The target is tetratricopeptide repeat protein 7B, with a sequence from Pentapetalae that may cover only one domain of the protein. Tetratricopeptide repeats are pairs of helices that stack side by side, leaving surfaces on which other proteins can dock.

Target sequence: METWHDLANVYTSLSQWRDAEVCLSKSKAISPFSASRWYSTGLLNEAKGFHQEALRSYRKALDVEPTHVPSLISTACILRQLGGQSMPIVRSFLTDALRLDRSNPAAGYNLGLLYKADASASALDAAECFEAAALLEESAPIEPFR

The binder is a minibinder of 77 residues, built mainly from helices.

Starting sequence: SLARLFLNAVIDLDDAETEEEAEEVGEQKVEDVTEEAEEQAEEAGGTGPALLAQSAAISQAQNQAPWLFRLWLEKNN

The two are predicted to dock like this:
Amino acid sequence: METWHDLANVYTSLSQWRDAEVCLSKSKAISPFSASRWYSTGLLNEAKGFHQEALRSYRKALDVEPTHVPSLISTACILRQLGGQSMPIVRSFLTDALRLDRSNPAAGYNLGLLYKADASASALDAAECFEAAALLEESAPIEPFR
Amino acid sequence: SLARLFLNAVIDLDDAETEEEAEEVGEQKVEDVTEEAEEQAEEAGGTGPALLAQSAAISQAQNQAPWLFRLWLEKNN
């Protein structure tokens, strides 16, 4: 049985903001202290382009459940866009997510992006992160005929 | 945790309405990190690795505070 916050995520992916909001209101009425609902609220805000409101929602999810992997990853994604001095913090959020869920493709992919941007990191480290994330594309990174 | 203190600072920065408030966000973050790092080093018994971790955390926060203020200036100018 799908939950109201899961349905909200579907409406968010369809850009149907009002329908997503209705689902989140119903989720709040049933379970007012749910990390998953705060996470889904964050997804909606992020899809609408409200990055700071999304951060607030993800923080609330982490307040309820400090080990909520999707919220750790989504927080890291927003902070990575700030660049600069946020990068050690982004790494910390992503490594915590991987410790909690070693096969999470989103965490591995985002860590690979972090290593790729880091001038001091090796391309091999980034490739290892991308390979871990690309479960469905287990073929080595395809070098086009070049 | 240091990651959560940084997240709190980014969120607090968005709420700042004046330059003074924005500077206070960074100053509060340095104070919060310093307090947490000292507490963790004491719990670890003041070992060499614990003191190195404490120093690194404080240095990171000291670099992040002026960076956060510049972010606020860029957004509000």

The site on the target is formed mostly by helices, with one short loop, G83, G84 and Q85. Its middle is greasy, with L79, L82, I89 and F93 exposed, and L55 and L62 add to that surface. Charge lies around it: R56 and R59 are positive, D63 negative. The starting design covered this site with two of its helices. From helix 1, F6, L7, V10 and I11 faced the greasy surface, while R4 paired with the target's D63, and D14 and D15 with its R56. From helix 3, W67 covered the loop and Q64 hydrogen-bonded to the backbone of the target's Q85. All the structures and binding effects described here are computed estimates, and only experiments could confirm them.

The first variant carried A3→P. A3 sits near the start of helix 1, where its small side chain rested against the target's F93. The change brought a plain predicted gain, and this variant became the parent. P3 still touched F93, so the contacts themselves do not explain the improvement. One possible reason is proline's rigidity, which a helix tolerates well near its first turn.

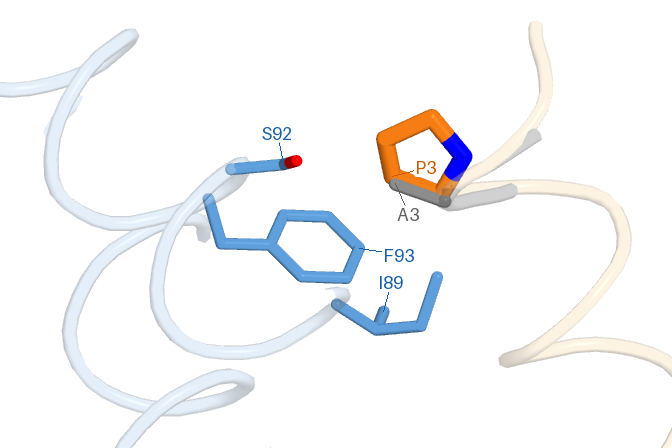
A3→P in close-up, with the old side chain in gray, the new one in orange and the target's I89, S92 and F93 in blue. Throughout, dashed lines are the polar contacts of just the one model drawn; the text goes by what most predictions agree on, which may be fewer bonds.

The change F69→L was made on this new parent. F69 is in helix 3 and had no steady contact with the target. The variant showed essentially no predicted change, so the parent stayed in place. L69 did not reach the target either, though nearby W67 now also touched the target's S86. Swapping one nonpolar side chain for another away from the interface would be expected to matter little.

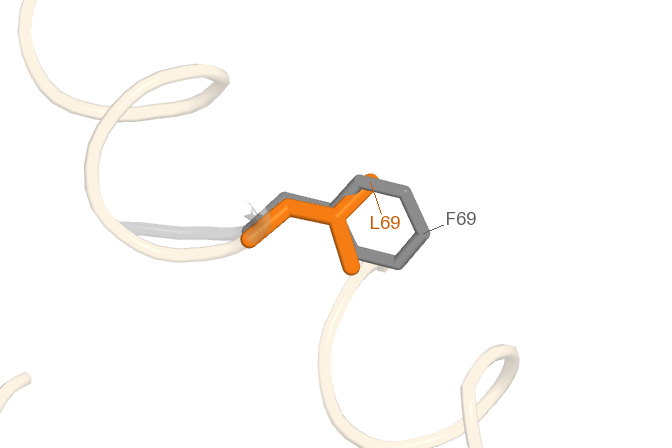
F69→L in close-up, with no target residue close enough to be drawn.

Another variant combined L5→F in helix 1 with the same F69→L. Neither original side chain had a steady contact with the target. Here there was a large predicted loss, and the parent was kept. The model gave no reliable placement for the variant, so its new contacts cannot be read. F69→L had been neutral alone, which points to L5→F or to the two together, but the parent's contacts do not say why.

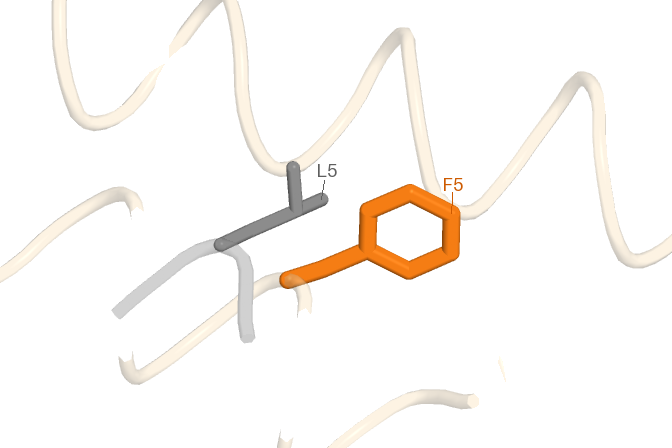
L5→F in close-up, with no target residue close enough to be drawn.

F6→A and Q60→K were then tested together. F6, in helix 1, lay against the target's L79, S86 and I89, filling part of the greasy surface; Q60, in helix 3, made only marginal contact with P88 and I89. The pair led to a large predicted loss, and the parent stood. No dependable pose emerged. Alanine is far smaller than phenylalanine and would leave much of that surface uncovered, a likely contributor, though the effect of Q60→K was not separated.

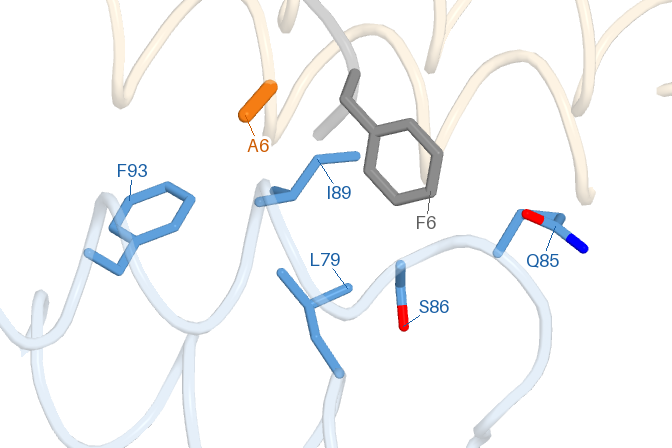
F6→A in close-up, with the target's L79, Q85, S86, I89 and F93.

The next variant paired R4→L with Q64→N. R4, in helix 1, formed a salt bridge with the target's D63, hydrogen-bonded to the backbone of L62 and lay along L62's side chain. Q64, in helix 3, touched Q85 and hydrogen-bonded to its backbone. The predicted loss was large, and the parent was retained. The binding pose could not be modelled with confidence. Leucine has no charge to offer D63, which may be part of the cause, but the shorter N64 could have contributed too.

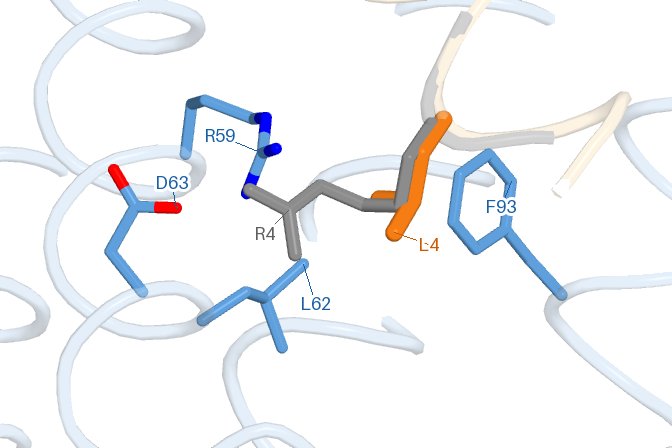
R4→L in close-up, with the target's R59, L62, D63 and F93.

N8→D and S55→P came as a pair. N8, in helix 1, hydrogen-bonded to the target's R59, whereas S55, in helix 3, had no steady contact. On charge alone, an acid facing R59 might look attractive. The variant nevertheless suffered a large predicted loss, leaving the parent unchanged, and its placement was too uncertain to show what D8 did. Proline can disrupt a helix when placed within it, so S55→P may have been responsible; the pair does not settle the matter.

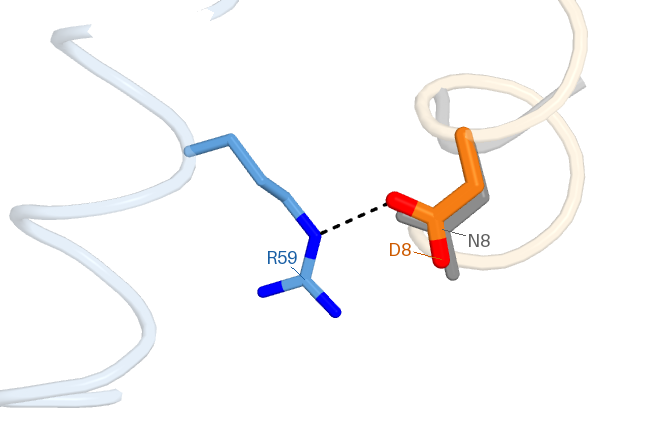
N8→D in close-up, with the target's R59.

Two positions away from the interface were changed together in T18→S and E74→R. T18 lies in a loop and E74 in helix 3, and neither had a steady contact with the target. Even so, the variant took a large predicted loss and the parent remained. No trustworthy pose was obtained. The contacts offer no explanation. E74→R does reverse a charge, which might disturb the binder itself, but the two changes were not tested apart.

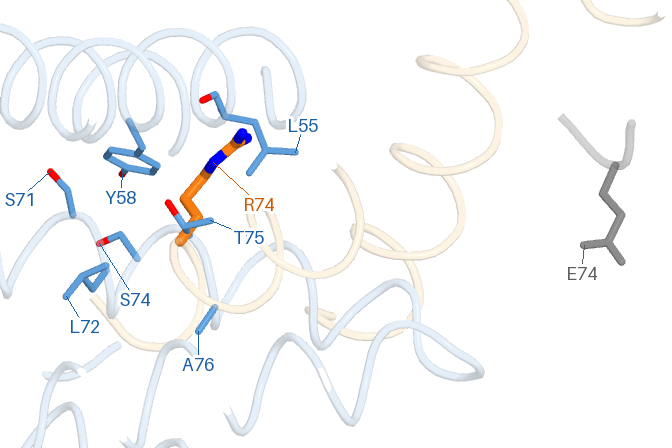
E74→R in close-up, laid onto the parent's pose, with the target's L55, Y58, S71, L72, S74, T75 and A76.

K29→F, in helix 2, was combined with Q62→I, in helix 3. Neither K29 nor Q62 had a steady contact with the target. This variant showed a plain predicted gain and became the new parent. F29 and I62 did not reach the target either, but R4 now touched F93 as well as its earlier partners. Both changes replace a polar side chain with a nonpolar one, so they may help the binder's helices hold together. How much each contributed is unknown.

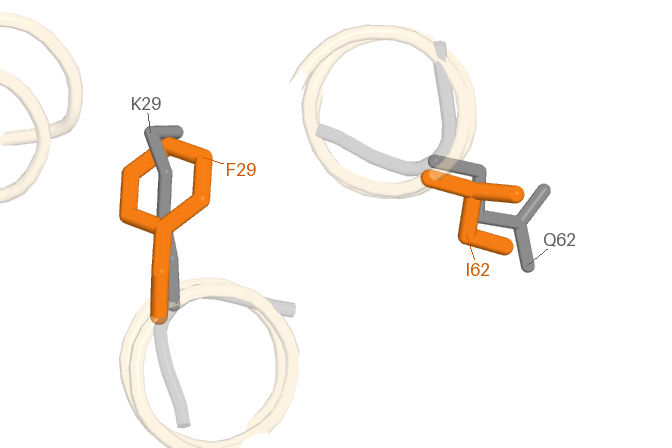
K29→F and Q62→I in close-up, with no target residue close enough to be drawn.

With F29 and I62 in place, position 3 was revisited with P3→V. In this parent, P3 rested against the target's S92 and F93. The result was a large predicted loss, so P3 stayed. The variant had no reliable pose. Valine is also nonpolar, so greasiness alone does not seem to be what this position needs. Proline's rigidity could be what is missed, although the contacts cannot show it.

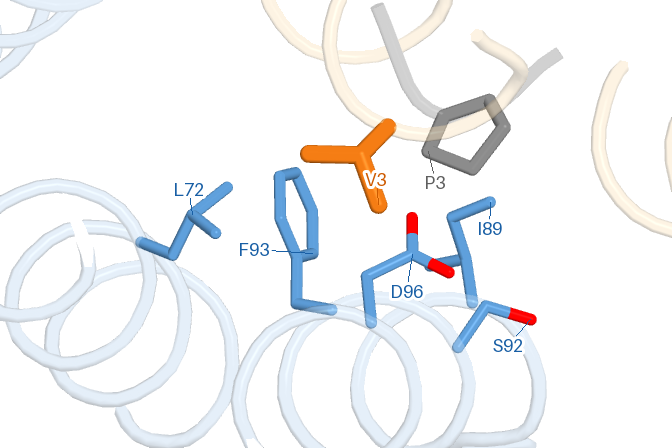
P3→V in close-up, with the target's L72, I89, S92, F93 and D96.

The following variant joined N8→Q to V10→R, both in helix 1. N8 hydrogen-bonded to the target's R59, and V10 lay against L79 and L82. Together the changes produced a large predicted loss, and the parent was not replaced. The model could not settle on a pose. Arginine would bring a charge to a spot lined by two leucines, a plausible source of trouble, but the longer Q8 may also have played a part.

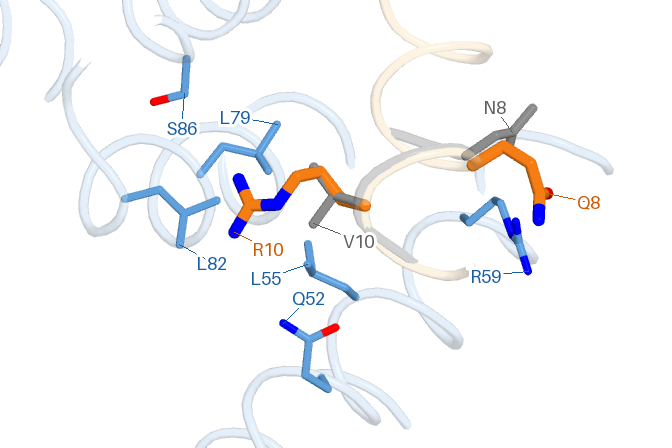
N8→Q and V10→R in close-up, laid onto the parent's pose, with the target's Q52, L55, R59, L79, L82 and S86.

Q64→M was tested by itself. Q64 touched the target's Q85 and hydrogen-bonded to its backbone. The prediction was nearly level with the parent, which was kept. M64 cannot make that side-chain hydrogen bond, but it still touched Q85 and also reached I89. The added nonpolar contact may have made up for the lost polar one.

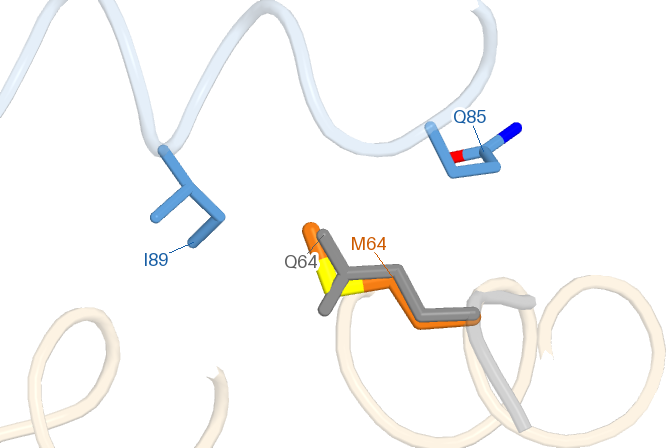
Q64→M in close-up, with the target's Q85 and I89.

L5→F returned, this time with L52→S in helix 3. Neither L5 nor L52 had a steady contact with the target. The variant was predicted to bind about as well as the parent, which therefore held its place. F5 and S52 made no steady contact themselves, but F6 lost its contact with L79. The larger ring at position 5 may have shifted its neighbor slightly, at no evident predicted cost.

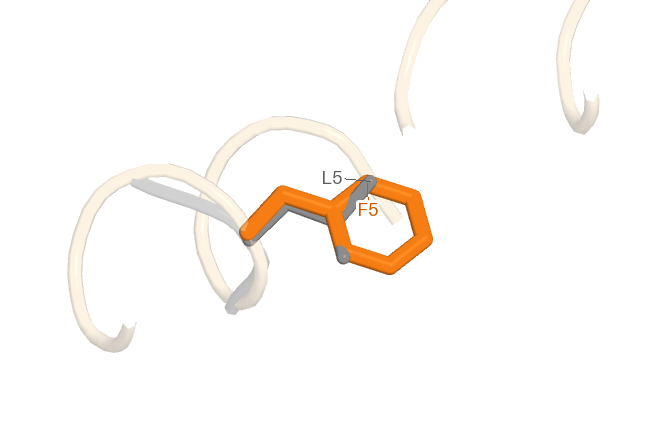
L5→F in close-up, with no target residue close enough to be drawn.

L5→F and F69→L were then reunited on the current parent, which, unlike the one they were first tried on, carries F29 and I62. Neither original residue had a steady contact with the target. This time there was no meaningful predicted change, and the parent carried on. F5 and L69 stayed clear of the target, and F6 again lost its contact with L79. The same pair had been costly before, so its effect appears to depend on the rest of the binder.

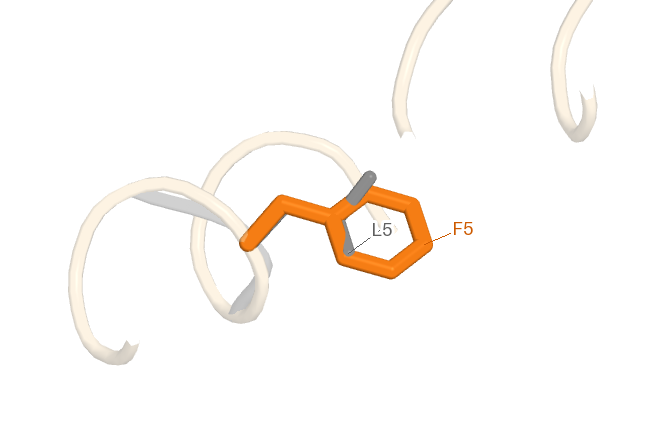
L5→F in close-up, with no target residue close enough to be drawn.

Another pair was L7→Q and Q64→H. L7, in helix 1, lay against the target's R59 and T75, while Q64 kept its contact with Q85 and its hydrogen bond to that residue's backbone. A large predicted loss followed, and the parent was kept. No pose could be trusted. Glutamine puts a polar group where a nonpolar one had been buried against the target, which may have hurt, but H64 cannot be ruled out as a cause.

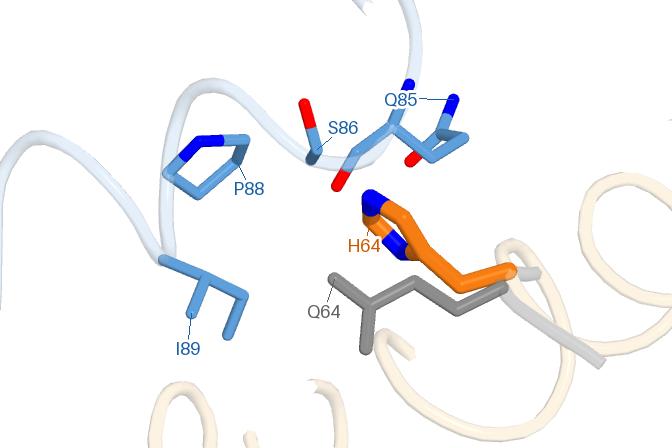
Q64→H in close-up, laid onto the parent's pose, with the target's Q85, S86, P88 and I89.

L2→M and N8→H, both in helix 1, were also made together. L2 only grazed the target's I89, and N8 held its hydrogen bond to R59. The variant had a large predicted loss, so the parent was unchanged. Its placement was again unreliable. Histidine differs from asparagine in size and shape and may not keep the bond to R59, but the share owed to L2→M is unknown.

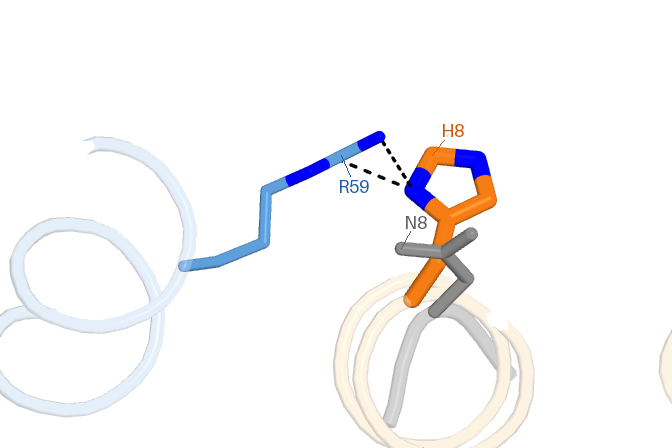
N8→H in close-up, with the target's R59.

L52→S was then made alone. L52, in helix 3, had no steady contact with the target. Predicted binding was practically unchanged, and the parent stayed. S52 made no steady contact either, and F6 was not seen to lose L79 this time, which links that earlier lost contact to L5→F. The position seems to tolerate a small polar side chain.

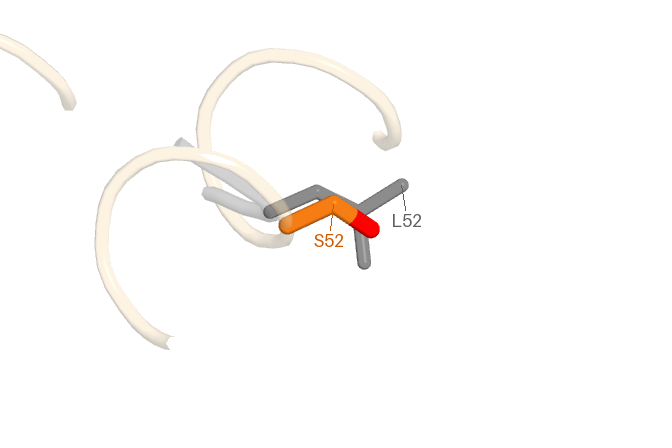
L52→S in close-up, with no target residue close enough to be drawn.

The best design overall is therefore the parent that carries A3→P, K29→F and Q62→I, with a large predicted gain over the starting design.

Final sequence: SLPRLFLNAVIDLDDAETEEEAEEVGEQFVEDVTEEAEEQAEEAGGTGPALLAQSAAISQAINQAPWLFRLWLEKNN

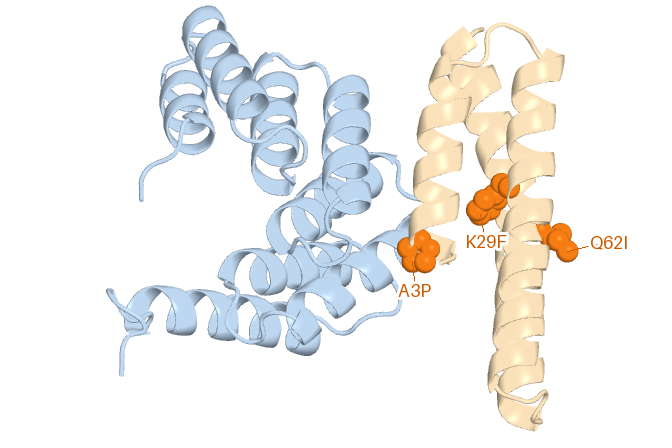
The whole final complex, with the target in pale blue, the binder in pale orange and the side chains that differ from the start as orange spheres.

For this target, the predictions favor a binder whose first helix lies along the greasy surface, with charged residues at its edges. F6 covers L79, S86 and I89, V10 sits against L79 and L82, and L7 lies against R59 and T75. These positions appear to call for nonpolar side chains, with a large one at position 6. Shrinking F6, or making L7 or V10 polar or charged, went with large predicted losses, though always alongside a second change. I11, against L55, R56 and R59, fits the same pattern but was never varied.

Around that surface, charge and polarity should match the target. R4 suits D63, and losing its charge coincided with a large predicted loss, again in a pair. D14 and D15 face R56 and were left untested, so keeping them is a sensible default. At position 8, asparagine bonds to R59; aspartate, glutamine and histidine each appeared in variants that fared much worse, so asparagine is the safest choice, even though none was tested alone. At position 3, proline was favored over both alanine and valine, each compared singly, and rigidity is a better guess than greasiness as the reason.

On helix 3, W67 covers the loop at G83, G84 and Q85 and also touches L82 and S86; its broad aromatic side chain was never challenged. Position 64 is more forgiving, since glutamine and methionine were predicted to do about equally well. Away from the interface, nonpolar residues at 29 and 62 came with a gain as a pair, while L52→S and F69→L were neutral alone. Distance from the target is no guarantee of safety, however: T18→S with E74→R was costly, and L5→F with F69→L was costly in one parent and neutral in another. The predictions favor keeping the contacts of helix 1 intact, and testing changes singly wherever a pair has left the cause in doubt.